The binder covers a mostly helical surface of an HTH marR-type domain-containing protein from Sphaerotilaceae. On this surface, exposed leucine and valine side chains lie among acidic and basic ones, with a glutamate on a nearby loop. All structures and outcomes described here are computed rather than measured, so every effect on binding is a prediction.

The target sequence is: MNGLYSSPEYLIRRAHQVATAAFAEACADLDLTSSQYAALFALRQQAGIGQNALGRLIALDRSTTSLVVKSLKERELVTAWSDPSDRRKTFLELSDKGRLVLAQAEKRNARSSKNLMSVLNPQQAQELLKMLRLLGDSTRPEDAV

The starting binder, a 72-residue minibinder, is: PSPAERFKAEVEDVLRSDKSLSPRQRRDLQFILKIADLLIADIAANGGDGDDDDDAVLRALIRLFRSVLASQ

Structure prediction before any mutation:
């Protein structure tokens, strides 16, 4: 087990589990997951994007994105709009309820993030965020084909 | 009472007194009350002072409330 437990992939996966659990606990009164929060946040920044574009924007795989969008539509937190120009394009937008839930969730996310990082001193927290940004930005140029 | 508490009381009064509300209108008013309660609790946790974000949430709640009542 030591080979697995010292691997970066495992350590990142474990840290992600802790972060998503902390968010879910902080947002329990909203029944909102961290993935649903990310989707609402992204739609406030970029109204009218498609489901696959949303998933890429918030770093979610296609199947998770589909479930998140379905749940948010069922809860009336987002609405879907079709392109009338005869394209099978679906745009997603926040509803008024979605905007209100997002505003409440932002306060909980800030508290959750502070608590999550509290096991680190301020310098460690800054360095962790810096290193995670470096890893996340190290994506290869996307191949055209 | 704070503006948010006065608004909450107004929504509660409509729920009690307006017998013509549809089931959808009642559900939407209950959603508004839930968010108003969370807003009031957040203001109280912040020492009783609402900030600009709290004011924006209250204005959005008032707009949604009026929209729900106008829907027939």
């Amino acid at each position: 087990m030591n080979g697995l437990y010292s691997s970066p992939e495992y350590l990142i996966r474990r840290a992600h589990q802790v972060a998503t659990a902390a968010f879910a606990e902080a947002c329990a009164d909203l029944d909102l997951t961290s993935s649903q929060y990310a989707a609402l946040f992204a739609l406030r920044q970029q109204a009218g994007i498609g489901q696959n574009a949303l998933g890429r924007l918030i770093a979610l795989d296609r199947s998770t994105t589909s479930l998140v969008v379905k749940s948010l539509k069922e809860r009336e937190l987002v609405t879907a709009w079709s392109d009338p120009s005869d394209r099978r394009k679906t745009f997603l937008e926040l509803s008024d309820k979605g905007r209100l839930v997002l505003a409440q969730a932002e306060k909980r996310n800030a508290r959750s993030s502070k608590n999550l990082m509290s096991v680190l001193n301020p310098q460690q927290a800054q360095e962790l965020l810096k290193m995670l940004r470096l890893l996340g930005d190290s994506t290869r140029p996307e191949d055209a084909v | 009472p704070s503006p948010a508490e006065r608004f909450k009381a107004e929504v509660e009064d409509v729920l009690r007194s307006d017998k013509s509300l549809s089931p959808r209108q009642r559900r939407d008013l209950q959603f508004i009350l839930k968010i108003a309660d969370l807003l009031i609790a957040d203001i109280a946790a912040n020492g009783g002072d609402g900030d600009d974000d709290d004011d924006a949430v209250l204005r959005a709640l008032i707009r949604l409330f009026r929209s729900v009542l106008a829907s027939q």

The binder's second helix runs across the target, bringing R24 and R27 to target E76, D28 to target K97, and D42 to target K107 and R108. Between these charges, binder F31, I35 and L38 rest against the surface. From the third helix, binder D54 pairs with target K107 and binder L61 lies against target L100. Every substitution below is made in the binder, on the best design so far.

The first design combines D42->L and D54->E, and predicted binding is greatly reduced. The original aspartates form salt bridges with target R108 and K107, respectively. Leucine removes a charge and glutamate lengthens a side chain, but no reliable bound arrangement emerges to show which matters more.

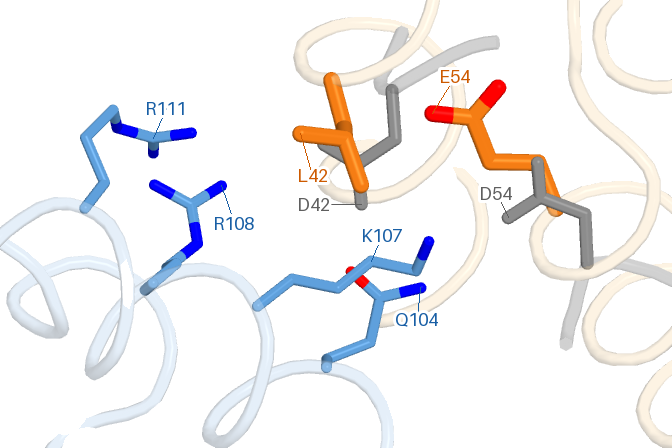
D42->L and D54->E near target Q104, K107, R108 and R111, with old side chains in gray, new ones in orange and target residues in blue. Dashes in these pictures mark polar contacts in a single prediction; the description keeps to bonds found in a majority of the models.

On its own, D54->N is predicted to stabilize the complex. The salt bridge to target K107 becomes a hydrogen bond, made by a neutral side chain of almost the same size. A charge is apparently unnecessary here, perhaps because binder D42 can also pair with that lysine. This becomes the best design so far.

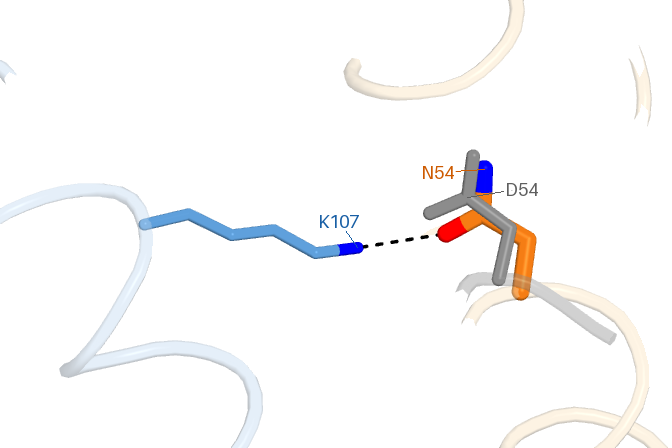
D54->N beside target K107.

The substitution D42->Q is expected to hurt binding. Aspartate forms salt bridges with target K107 and R108, whereas glutamine only lies against K107. The loss of charge pairing is the likely cause, and D42 stays.

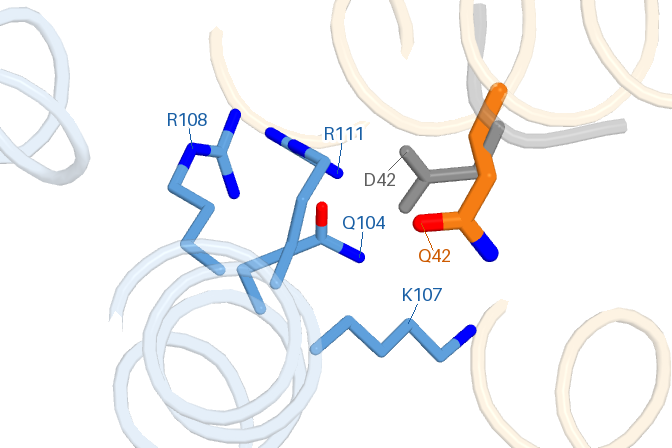
D42->Q with target Q104, K107, R108 and R111.

With L38->Q, the design is much less likely to bind, by the model. Leucine nestles against target L30, Q104 and R108, and the glutamine variant cannot be placed on the target with confidence. A polar amide may be a poor replacement for this hydrocarbon surface, so leucine is retained.

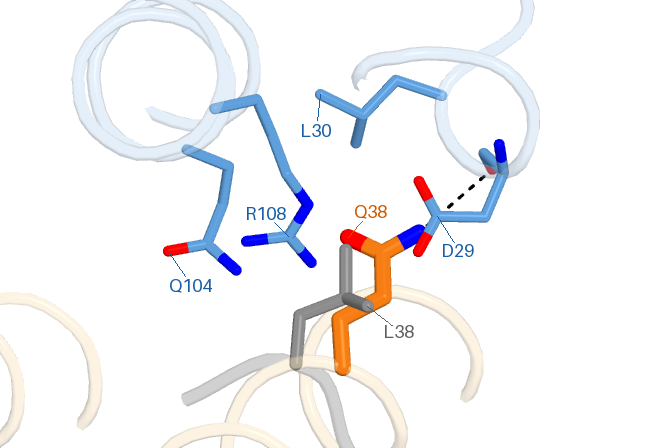
L38->Q among target D29, L30, Q104 and R108.

Next, L61->F is expected to reduce affinity. Both side chains contact target L100, but the surroundings shift. Binder V57 and A60 gain contacts with target A103 and L100, and binder D42 gains a hydrogen bond to target Q104 while losing its salt bridge to K107. Binder L38 also leaves target Q104. The ring may be too bulky for the helices to sit as before, and it is not kept.

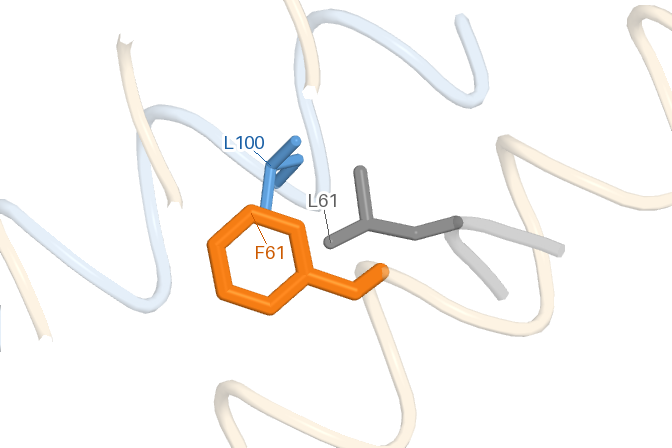
L61->F next to target L100.

Together, F31->M and V57->Q are predicted to destabilize the complex severely. Phenylalanine spans target K97, L100 and V101, while methionine reaches only K97. Glutamine turns the glancing contacts of valine into packing against target A103 and a hydrogen bond to Q104. New salt bridges elsewhere do not rescue the design. Uncovering the hydrophobic patch is a plausible cost, although the two substitutions cannot be separated, and neither is retained.

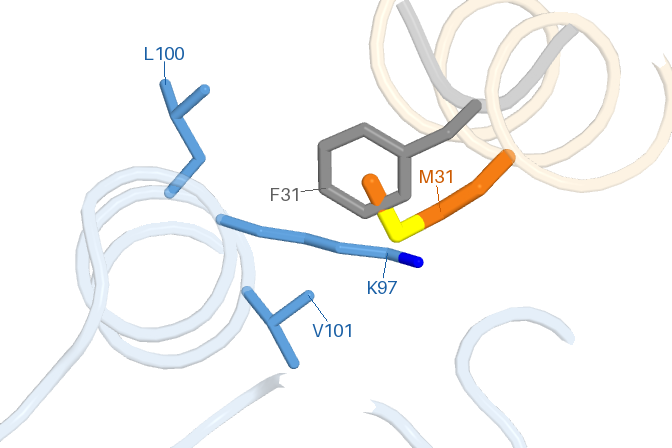
F31->M with target K97, L100 and V101.

After L38->M, predicted binding is essentially unchanged. Methionine preserves the contacts with target L30 and Q104 and touches D29 in place of R108. Set beside the glutamine result, this suggests that nonpolar character matters more here than exact shape. The best design so far keeps its leucine.

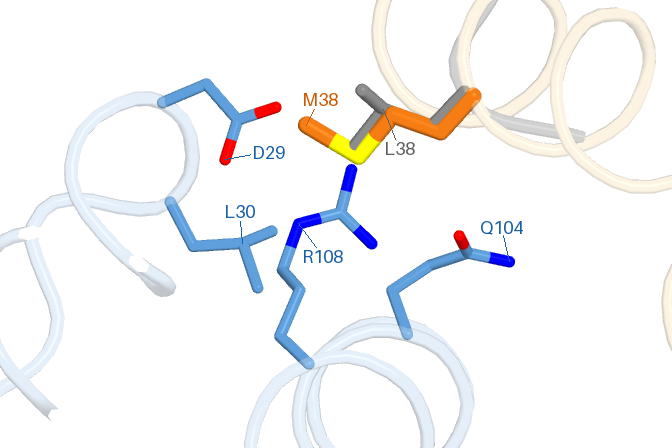
L38->M among target D29, L30, Q104 and R108.

The substitution D28->I is expected to reduce affinity sharply. Aspartate sits near the like charge of target E76 but also forms a salt bridge with K97. Isoleucine would remove both interactions and put a hydrophobic group between charged neighbors. That mismatch may explain the result, though there is no dependable model of the complex to confirm it. D28 remains.

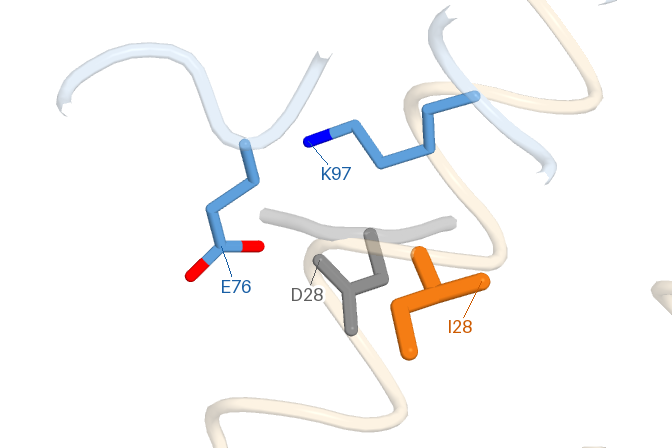
D28->I near target E76 and K97.

With L61->A, predicted binding is improved. Alanine still touches target L100. Binder D42 gains a hydrogen bond to target Q104, and binder D53 and V57 settle against target K107 and A103. Binder I35 and L38 give up contact with target Q104, and L38 with target L30 as well. Given the phenylalanine result, a small side chain seems to let the third helix sit more comfortably. The substitution is carried forward.

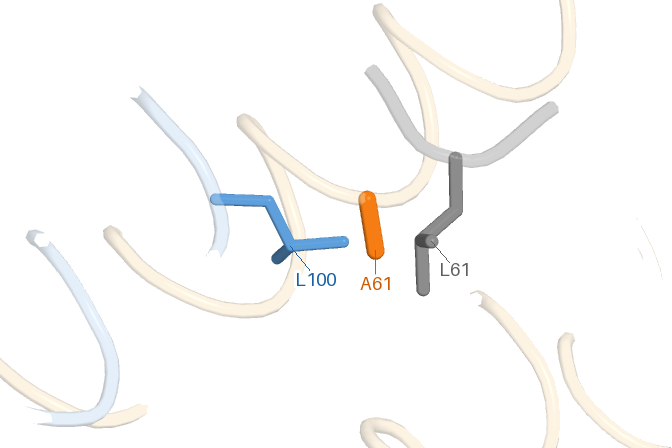
L61->A next to target L100.

A design carrying D42->Q and D53->E is far less likely to bind, by the model. Glutamine merely rests on target K107, without the aspartate's salt bridges to K107 and R108 or its hydrogen bond to Q104. At position 53, the longer glutamate leaves target K107 and approaches the like charge of target E106. Binder V57 and A60 also lose packing. Both substitutions look electrostatically unfavorable, and both are set aside.

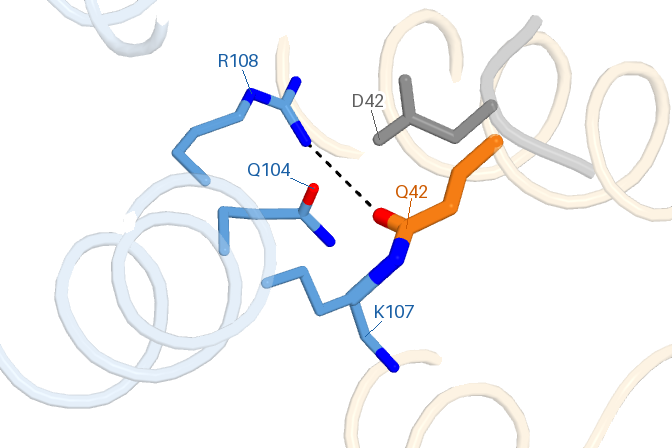
D42->Q with target Q104, K107 and R108.

The pair I35->L and L64->Y is expected to enhance affinity. Leucine keeps the isoleucine's contact with target L100 and extends to Q104. Tyrosine lies against target D96 and K97, as its predecessor did, and its ring and hydroxyl may suit these long or polar neighbors. Binder R27 gains a salt bridge to target E76, while binder D28 loses its bridge to target K97. The gain cannot be assigned to either substitution, and both enter the best design so far.

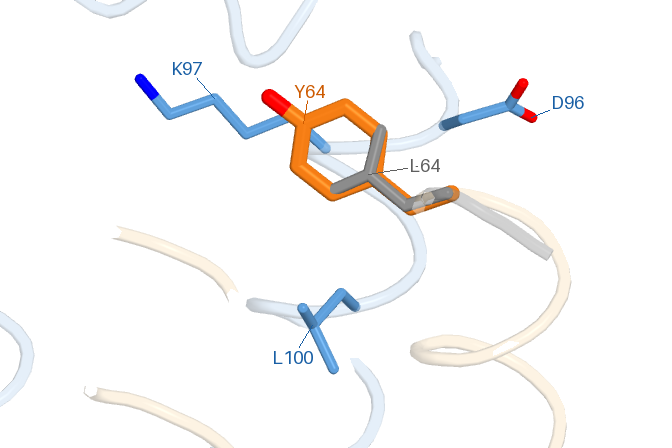
L64->Y with target D96, K97 and L100.

Combining N54->E and A56->I leaves predicted binding about the same. Asparagine packs against and hydrogen bonds to target K107, whereas glutamate makes no lasting contact with the target. Position 56 only grazes target A103 with either side chain. The hydrogen bond from position 54 thus appears dispensable in this setting, but neither substitution is adopted.

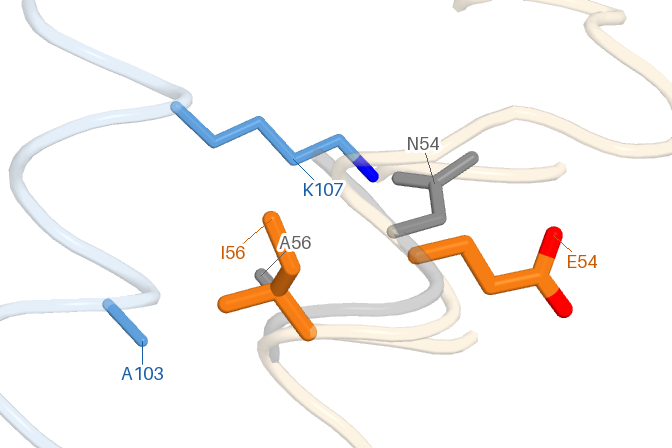
N54->E and A56->I near target A103 and K107.

Made together, R27->L and R63->E are expected to hurt binding. The arginines form salt bridges with target E76 and D96, respectively. Leucine makes no persistent contact, and glutamate only brushes D96. Reversing the charge at position 63 removes an arginine from beside target R99, but that relief seems too small to offset the lost pairings. Both arginines stay.

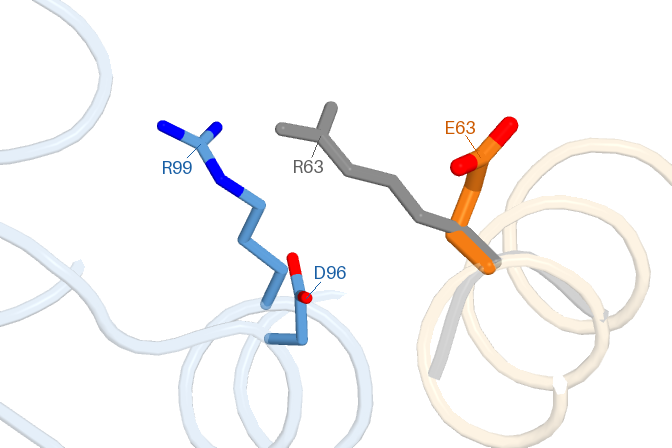
R63->E with target D96 and R99.

With R27->G and L38->D, predicted binding is reduced. Glycine forfeits the salt bridge to target E76 and generally weakens helices. Aspartate replaces the leucine's packing on target D29 with a like-charge approach. It does pair with target R108, but binder D42 loses its own bridge to that arginine, so the interaction is only transferred. Either substitution could be responsible, and neither is kept.

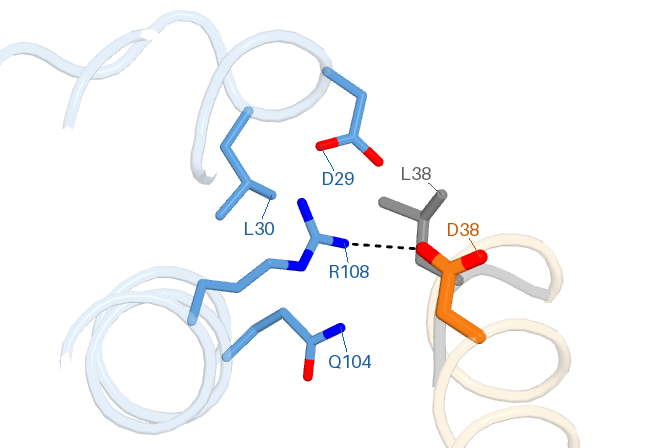
L38->D among target D29, L30, Q104 and R108.

The combination of V57->E and S67->D is predicted to destabilize the complex substantially. Valine packs against target A103, Q104 and K107. Glutamate keeps the A103 contact, hydrogen bonds to Q104 and pairs with K107, which looks favorable locally. At position 67, however, the serine's hydrogen bond to target D96 gives way to facing negative charges, and binder R27 also loses target E76. These costs may outweigh the new bonds. The best design so far stands.

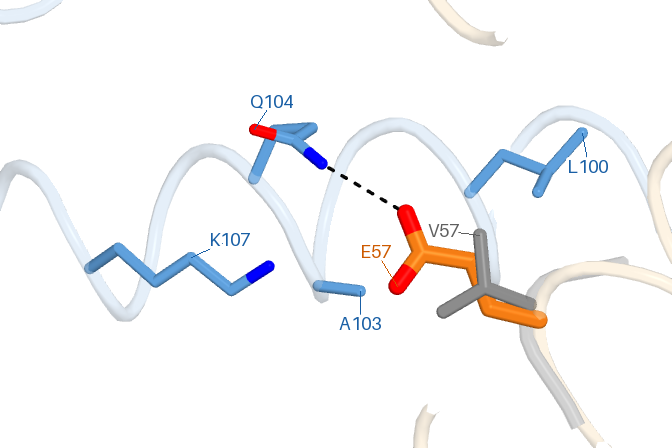
V57->E with target L100, A103, Q104 and K107, with the old binder laid onto the new pose.

The substitution Y64->I makes the design much less likely to bind, by the model. Tyrosine lies across target D96 and K97, and with isoleucine no credible binding arrangement is found. Leucine is accommodated here in earlier designs, so losing the ring may not be the whole explanation. Isoleucine's branching close to the backbone could also fit poorly. Tyrosine is retained.

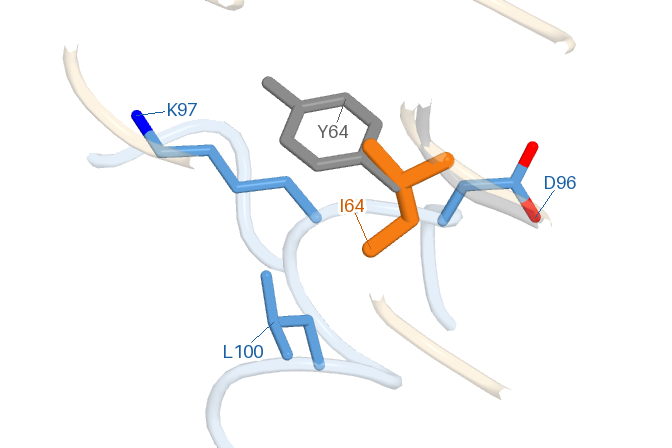
Y64->I with target D96, K97 and L100, with the variant laid onto the earlier design's pose.

Introducing K34->Y and V57->F is expected to reduce affinity greatly. Tyrosine hydrogen bonds to target D29, which lysine hardly reaches. Phenylalanine keeps the valine's contacts with target A103 and Q104 and trades K107 for L100, while binder L38 replaces L35 against target Q104. These contacts do not explain so large a loss, although crowding by the new rings is possible. Neither is carried forward.

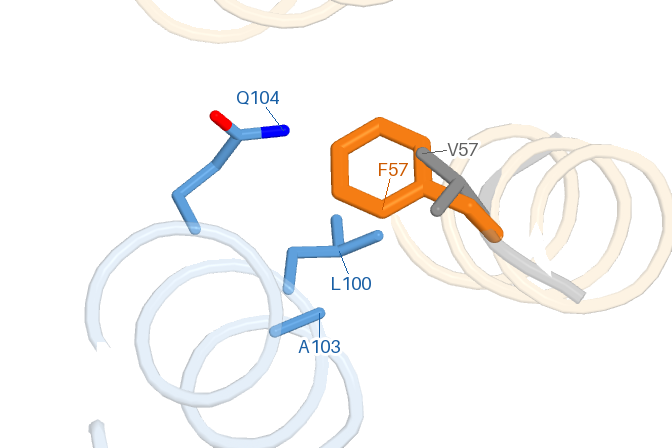
V57->F with target L100, A103 and Q104, with the old binder laid onto the new pose.

With D42->Q and A60->Y, predicted binding is strongly reduced. Before the substitutions, aspartate bonds to target Q104, K107 and R108, and alanine rests against target L100. The variant has no trustworthy placement on the target. Glutamine at position 42 is already unfavorable alone, and tyrosine may add crowding where a methyl group fits. Both are set aside.

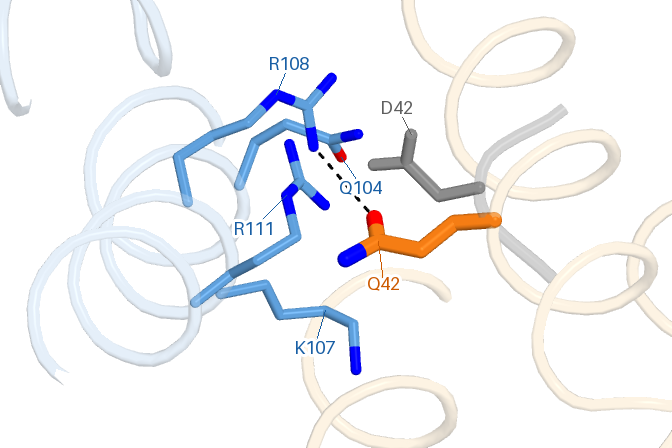
D42->Q with target Q104, K107, R108 and R111.

The best design overall carries I35->L, D54->N, L61->A and L64->Y. Its predicted binding is greatly improved over the start, and its interface is modeled with confidence.

Its sequence is: PSPAERFKAEVEDVLRSDKSLSPRQRRDLQFILKLADLLIADIAANGGDGDDDNDAVLRAAIRYFRSVLASQ

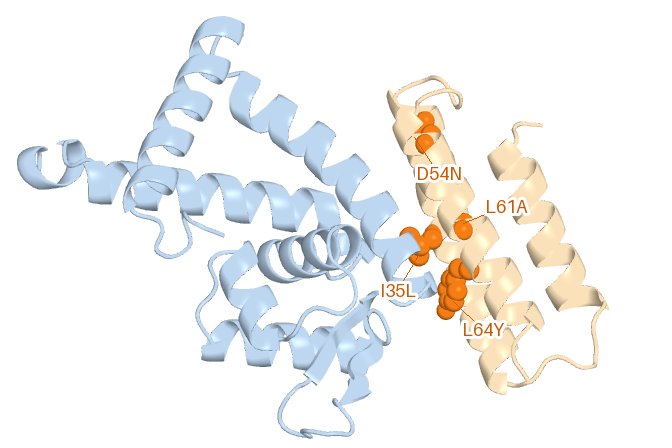
The whole final complex, with the target in pale blue, the binder in pale orange and side chains that differ from the start as orange spheres.

For this target, the predictions favor a closely fitted nonpolar center bordered by complementary charges. In the best design, binder F31, L35, V57, A60 and A61 cover the stretch around target L100, V101, A103 and Q104. Position 61 is best small, with alanine favored over leucine and leucine over phenylalanine. Position 38 prefers a nonpolar side chain such as leucine or methionine, and tyrosine at position 64 suits target D96 and K97.

At the border, the predictions favor aspartate at binder position 42, facing target K107 and R108, while neutral asparagine serves at position 54. Aspartate is also preferred to isoleucine at position 28, even though its salt bridge is absent from the final model. Binder R24 and R27 pair with target E76, and binder R63 and S67 engage target D96, although none of these is tested alone.

The predictions argue against neutralizing binder D42, placing glutamine at position 38 or putting isoleucine at position 28 or 64. On the weaker evidence of paired substitutions, they also disfavor replacing F31 or V57, enlarging A60, removing the arginines at positions 27 and 63, and setting acidic side chains beside target D29, D96 or E106.